This site on a YbjN domain-containing protein from Chloroflexota poses a problem of mixed chemistry. Methionines, prolines and aromatic rings form a nonpolar patch beside charged strands and a polar loop, and a binder lying across them has to accommodate both kinds of surface.

Target sequence: MEEPEYAPELDPEHEQAAGWRGFSTLGLFLEEDGWYPQRVDDRPAYRMHYQGANVDIRCLAQIKLEQEQLLIYAYAPMKVPEDKRQLVAEYLTRANYGLHIGNFELDFNDGEVRFKSSLDFEDETLTFIWIRNTIYPSVHLMNRYFPGLMMVMYGEKTPAEAITVIEQ

Starting minibinder, 77 residues: SIEELIEELKEFAEEVRKRQSENEEESIFLLKIIAAFLEQLREYAEENDDDDDEEEEEEALAIIRSLLKFVKKRAKQ

Predicted complex (target, then binder):
């Protein structure tokens, strides 16, 4: 990943050309769909923002070149304090149980919460529709569950109570 | 800037306090969140006093603006 100054997506004979083609398609989708993506240095990744009704969400969309995978991360804007991580873990586990696409993750080392959605497009062509259907659940679900995350982090509700409010 | 966000959070906290008798549980929740935001901003300012990295400052500001949006939306309901 530390080959910063060339663009192998322009060389169809490059060893990772399929992964770079997926990255090119990702960039075209993000621009056409109005995300105003920012390339992360020379990596096959973009930063984006989504303005949700409940929260503004920072996103990372990246291609794992060798594996030919699309990964979408939608980040909560704050980290969970250490003394709340077990309660938040329960809340996120309860949220995850019913999800069809993607899942929440909590890093117990620093309290970061993110939603991860991924797509394996090995031996297939990554399309705009596949990209859209990976990105939008990630941001919509982070936005939906964020109020319950705040309820649990700041002691308003237990994890079970927060899930009941969010999932009504 | 960080100073502008601190002032905005303090002003919003005063608005929440003025209405505390109308919905005490909600106001306590919002004030806890605002206090956490202020602590994060204070810690950020201490860690970056001798650092002119504009990217780190802009990221921190974006995070706090997103949280302020949540708090203000919640207070309207």
């Amino acid at each position: 990943m530390e080959e910063p100054e060339y663009a192998p997506e322009l060389d169809p004979e490059h060893e990772q050309a399929a992964g770079w083609r997926g990255f090119s398609t990702l960039g075209l989708f993000l621009e056409e769909d109005g995300w105003y993506p920012q390339r992360v240095d020379d990596r096959p990744a973009y930063r984006m923002h989504y303005q949700g009704a409940n929260v503004d969400i920072r996103c990372l969309a990246q291609i794992k070149l060798e594996q030919e995978q699309l990964l979408i991360y939608a980040y909560a804007p704050m980290k969970v304090p250490e003394d709340k991580r077990q309660l938040v873990a329960e809340y996120l586990t309860r949220a995850n149980y019913g999800l069809h696409i993607g899942n929440f993750e909590l890093d117990f080392n620093d309290g970061e919460v993110r939603f991860k959605s991924s797509l394996d497009f090995e031996d297939e062509t990554l399309t705009f529709i596949w990209i859209r259907n990976t990105i939008y659940p990630s941001v919509h679900l982070m936005n939906r569950y964020f109020p319950g995350l705040m309820m649990v982090m700041y002691g308003e509700k237990t994890p079970a109570e927060a899930i009941t409010v969010i999932e009504q | 800037s960080i100073e502008e966000l601190i002032e905005e959070l303090k002003e919003f906290a005063e608005e929440v306090r003025k209405r505390q008798s109308e919905n005490e549980e909600e106001s306590i929740f919002l004030l806890k969140i605002i206090a956490a935001f202020l602590e994060q901003l204070r810690e950020y300012a201490e860690e970056n006093d001798d650092d002119d990295d504009e990217e780190e400052e802009e990221e921190a500001l974006a995070i706090i603006r997103s949280l302020l949006k949540f708090v203000k939306k919640r207070a309207k309901q």

All structures here are predicted, and every effect on binding is computed from them rather than measured. At the start, the binder's second helix rests against target Met150, Met151 and Tyr154. Its third helix runs past target Arg58, Asp56, Pro77 and Met78 to Phe146 and the loop around Asn54. Each mutant is made from the working design, the best so far, and compared with it.

Under K72R, predicted affinity for the target holds steady. Neither lysine nor arginine at this third-helix position makes a lasting contact with the target, and the charge is conserved. The working design keeps Lys72.

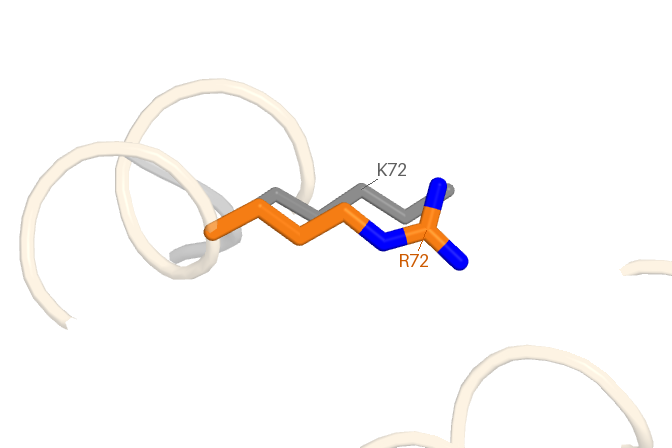
K72R, with the old side chain in gray and the new one in orange; target residues, blue in the close-ups, are too distant to be drawn here. In every panel, a dashed line is a polar contact in that particular model; the text counts only contacts that most of the models share.

The next mutant, I33D, is predicted to be a looser binder than the working design. Ile33, on the second helix, lies against target Met150 and Tyr154, and with aspartate there the binder cannot be placed reliably. The likely cost is a charge pressed onto a nonpolar surface, and Ile33 stays.

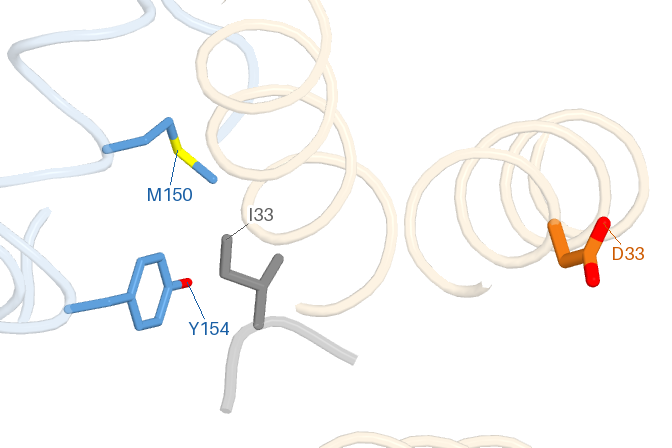
I33D, laid onto the earlier design's pose, beside target Met150 and Tyr154.

Following L67V, the modelled complex is more stable. Leu67, on the third helix, sits against target Pro77 and Met78, whereas the shorter valine only grazes Met78. A smaller side chain may let the helix settle more comfortably, though the contacts alone do not explain the gain. L67V joins the working design.

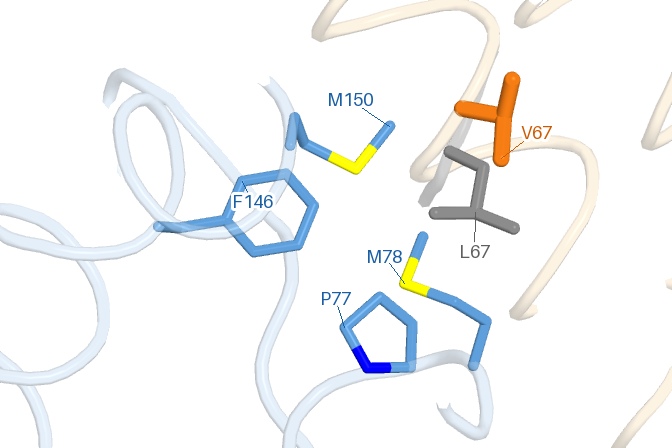
L67V among target Pro77, Met78, Phe146 and Met150.

In terms of predicted binding, F29D leaves the binder on par with the working design. The second-helix phenylalanine covers target Met150, Met151, Tyr154 and Glu156, while aspartate finds no regular partner. Some packing is lost elsewhere too, but binder Gln40 gains a hydrogen bond to target Tyr154 and binder Arg65 a salt bridge to target Asp56, which may compensate. Phe29 is retained.

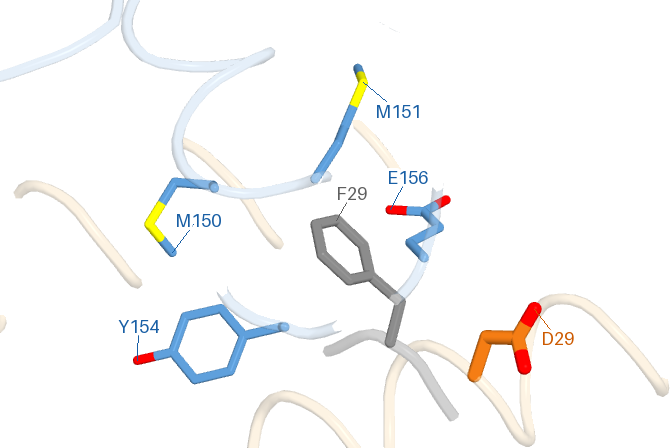
F29D beside target Met150, Met151, Tyr154 and Glu156.

Set against the working design, the K69D mutant is expected to bind more weakly. Lys69, on the third helix, forms a salt bridge with target Asp56, donates a hydrogen bond to the backbone of target Gly52 and touches target Asn54. Aspartate keeps none of this, the binder shifts, and its Lys73 loses a hydrogen bond to target Asn54. The lysine's positive tip seems to anchor the helix at this loop, and it stays.

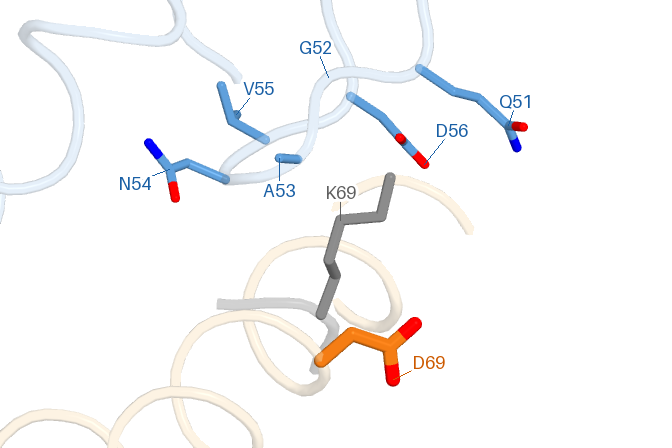
K69D beside the target segment from Gln51 to Asp56.

Taken on its own, I33A appears neutral for predicted binding. Alanine gives up isoleucine's contact with target Met150 but still meets target Tyr154. Read alongside I33D, this suggests that the position tolerates a loss of bulk better than a negative charge. The working design is unchanged.

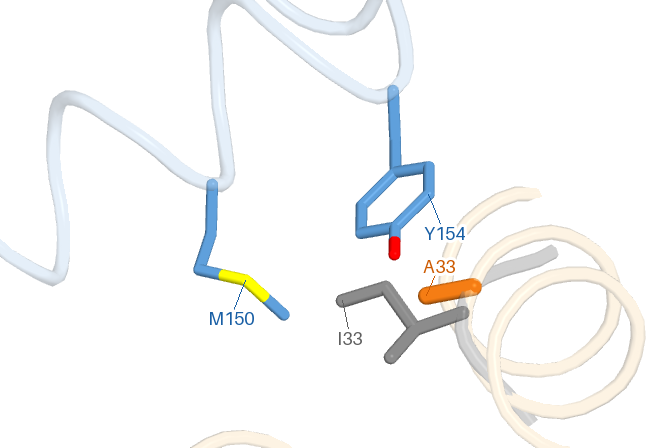
I33A next to target Met150 and Tyr154.

Under F29L, computed affinity stays about level. Leucine touches only target Glu156, giving up the ring's contacts with target Met150, Met151 and Tyr154, while binder Arg65 again pairs with target Asp56. As with F29D, the ring's broad footprint seems dispensable or readily offset. The mutation is not kept.

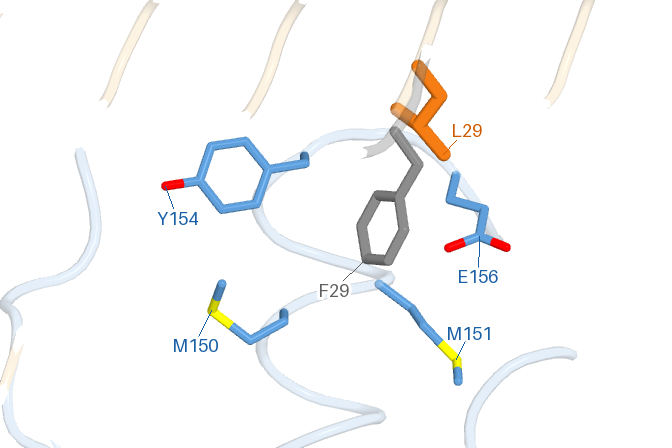
F29L facing target Met150, Met151, Tyr154 and Glu156.

With I63D, the result is a far tighter predicted binder than the working design. Ile63, on the third helix, contacts only target Pro77. Aspartate preserves that contact and also lies against target Arg58, forming a salt bridge with it. Nearby, binder Ser66 settles against target Asp56 and binder Val67 against target Pro77. Giving the arginine an opposite charge probably accounts for much of the gain, and I63D is carried forward.

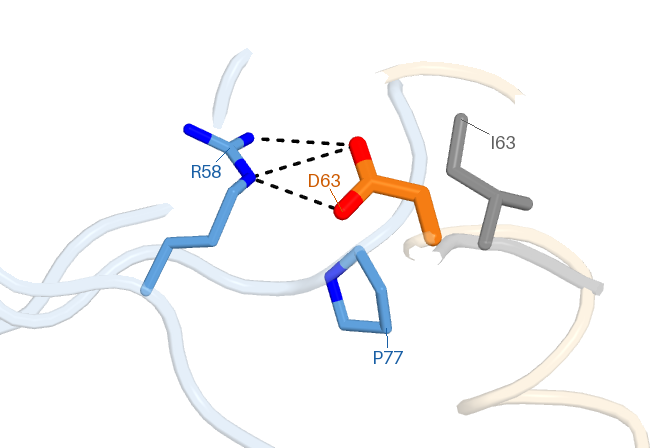
I63D beside target Arg58 and Pro77.

Following F37S, the complex is predicted to be more stable. Phe37, on the second helix, leans on target Met78, which serine hardly reaches. Binder Val67 now packs against that methionine, and binder Glu59 gains a salt bridge to target Arg47. Removing the ring may give the third helix room to seat better. F37S enters the working design.

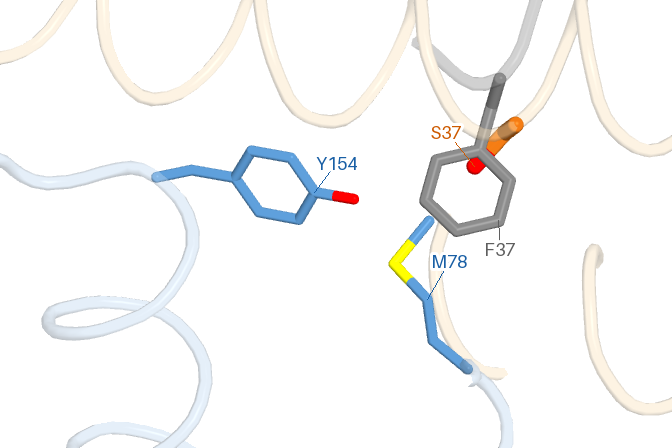
F37S near target Met78 and Tyr154.

For binding the target, D63L is predicted to be inferior to the working design. Leucine still lies against target Arg58 and Pro77 but cannot form the salt bridge, and binder Glu55 and Glu59 lose their pairing with target Arg47. Filling the space apparently does not replace the charge, so Asp63 remains.

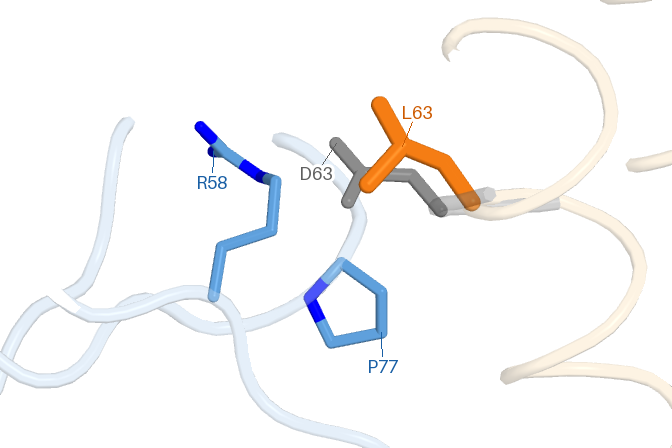
D63L against target Arg58 and Pro77.

Compared with the working design, the S66W mutant binds far more weakly in the prediction. Ser66, on the third helix, fits against target Asp56 and Pro77 and hydrogen-bonds to that aspartate's backbone. With tryptophan, no dependable arrangement of the complex emerges. The large indole probably cannot fit where the chains approach so closely, and serine is kept.

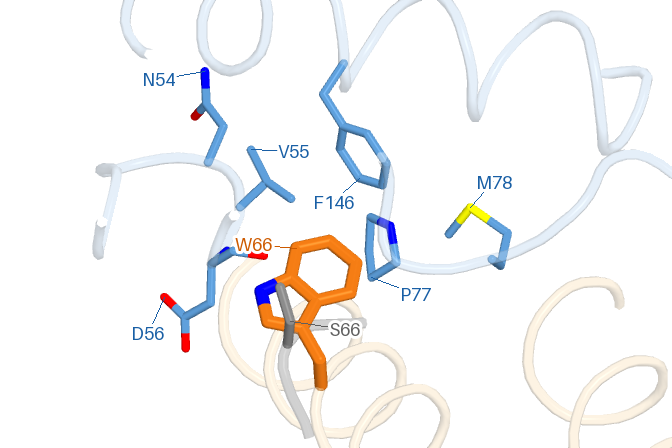
S66W amid target Asn54, Val55, Asp56, Pro77, Met78 and Phe146.

On its own, S66M appears to disfavor binding in the model. The flexible methionine finds room against target Asp56, Arg58 and Pro77, but serine's hydrogen bond is gone. So are the bond from binder Lys69 to target Gly52 and the salt bridges to target Arg47. Added packing seems a poor trade for these polar links, and Ser66 stays.

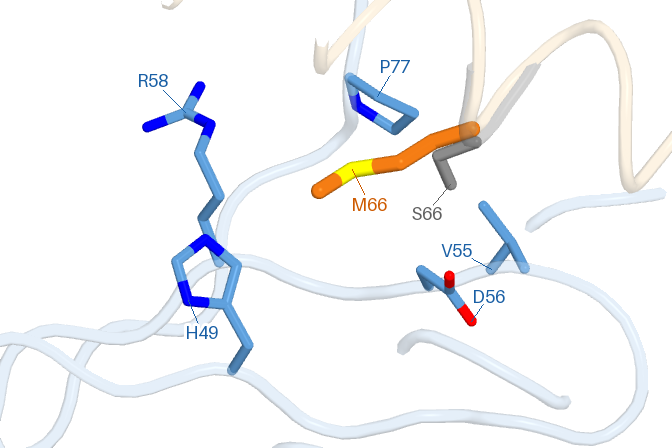
S66M with target His49, Val55, Asp56, Arg58 and Pro77.

Under D63P, predicted affinity goes down. Proline keeps the contact with target Pro77 but no longer engages target Arg58. It may also strain the helix, although the missing salt bridge is an explanation it shares with D63L. The mutation is dropped.

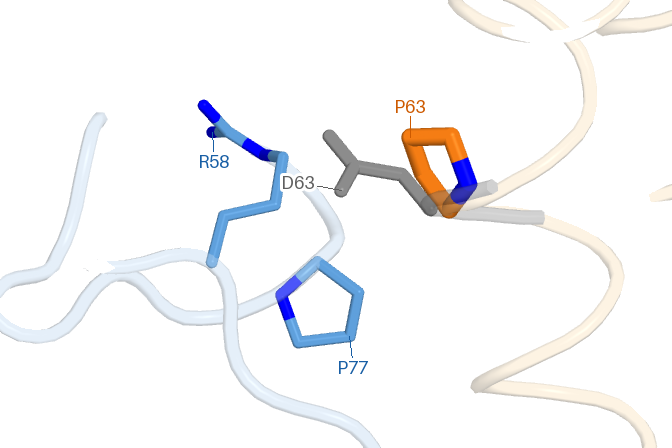
D63P near target Arg58 and Pro77.

The D63I mutant, which restores the starting residue, is predicted to be a far looser binder than the working design. Isoleucine touches target Pro77 and Met78 but forfeits the salt bridge to target Arg58, and binder Glu55 parts from target Arg47. This again points to the value of the charge, though the contacts do not show why isoleucine costs more than leucine or proline. Asp63 is retained.

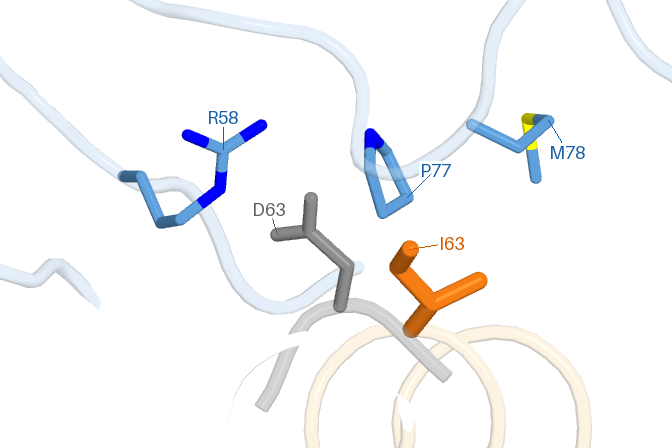
D63I with target Arg58, Pro77 and Met78.

Following S66D, the modelled complex is far less stable. Aspartate still fits against target Asp56 and Pro77, but it loses the backbone hydrogen bond and puts one negative charge beside another. Binder Glu59 also loses its salt bridge to target Arg47. The acid that suits binder position 63 is probably repelled just one helical turn away, so the working design keeps serine.

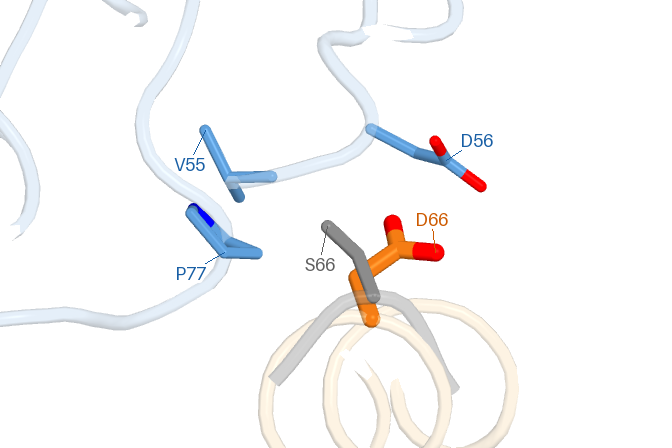
S66D beside target Val55, Asp56 and Pro77.

In terms of expected binding, F70M makes the binder far inferior to the working design. Phe70, on the third helix, rests on target Phe146, Pro147 and Met150. Methionine reaches the same residues, and salt bridges are both gained and lost elsewhere, so the contacts offer no clear cause. A rigid, flat ring plausibly fills this patch better than a flexible chain. Phe70 stays.

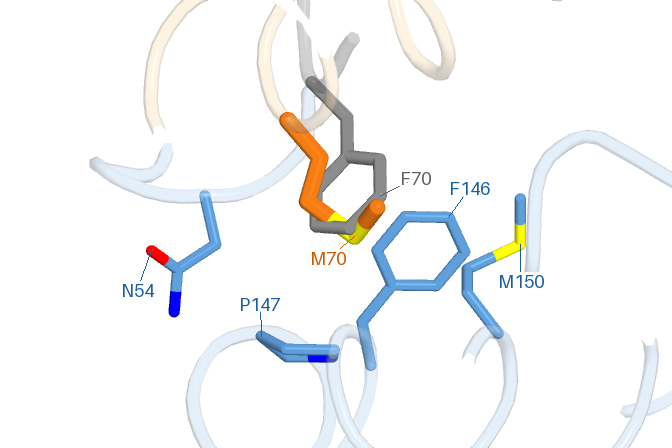
F70M among target Asn54, Phe146, Pro147 and Met150.

Side by side, the F29V mutant and the working design are predicted to bind about equally. Valine meets only target Glu156, where phenylalanine spans target Met150, Met151, Tyr154 and Gly155. Binder Arg74 replaces binder Lys32 as that glutamate's salt-bridge partner. The position again looks permissive, and Phe29 is left in place.

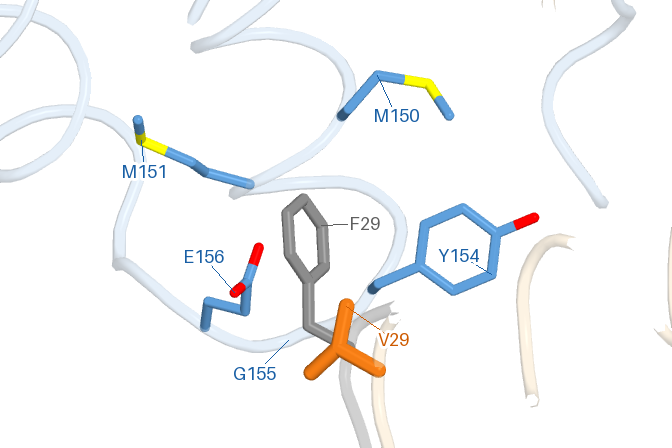
F29V beside target Met150, Met151, Tyr154, Gly155 and Glu156.

Taken alone, E55W appears to leave computed binding about the same. The binder's Glu55, on the third helix, forms a salt bridge with target Arg47, and tryptophan lies against that arginine instead. Aromatic rings can interact favorably with a guanidinium group, which may make this an even exchange. Glu55 is kept.

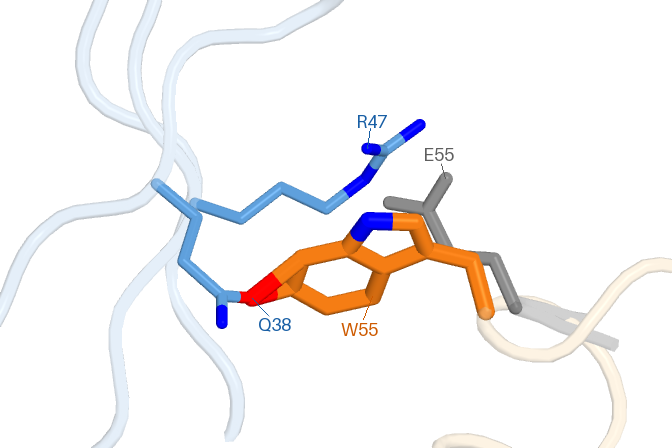
E55W near target Gln38 and Arg47.

The best design overall is F37S/I63D/L67V, which has a confidently modelled interface and is predicted to bind far better than the starting design.

Final sequence: SIEELIEELKEFAEEVRKRQSENEEESIFLLKIIAASLEQLREYAEENDDDDDEEEEEEALADIRSVLKFVKKRAKQ

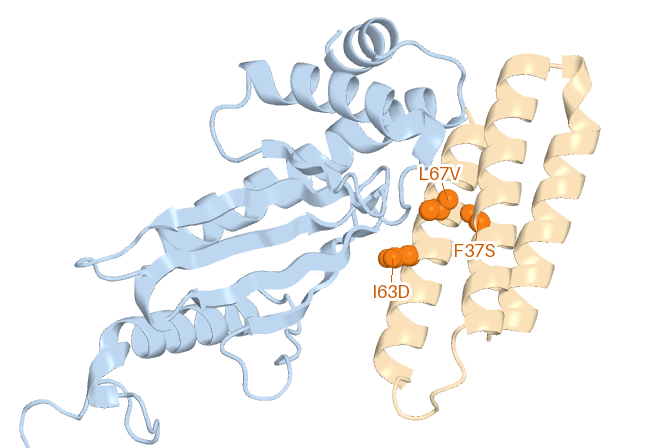
The whole final complex, with the target in pale blue, the binder in pale orange and the side chains of F37S/I63D/L67V as orange spheres.

The predictions favor a binder whose third helix carries the interface. They call for aspartate at position 63 to pair with target Arg58, a small hydrogen-bonding serine at 66 against the backbone of target Asp56, lysine at 69 to reach target Asp56 and Gly52, and phenylalanine at 70 over target Phe146, Pro147 and Met150. Binder Glu55 and Glu59 extend the charge pairing to target Arg47, although tryptophan serves about as well at 55. Around target Met78, smaller binder side chains are preferred, with valine at 67 and serine at 37.

Elsewhere the binder's second helix looks forgiving, accepting aspartate, leucine or valine at 29 and alanine at 33. The changes predicted to do harm are an acid at 33, 66 or 69, bulk at 66, a nonpolar residue at 63, and methionine in place of the ring at 70.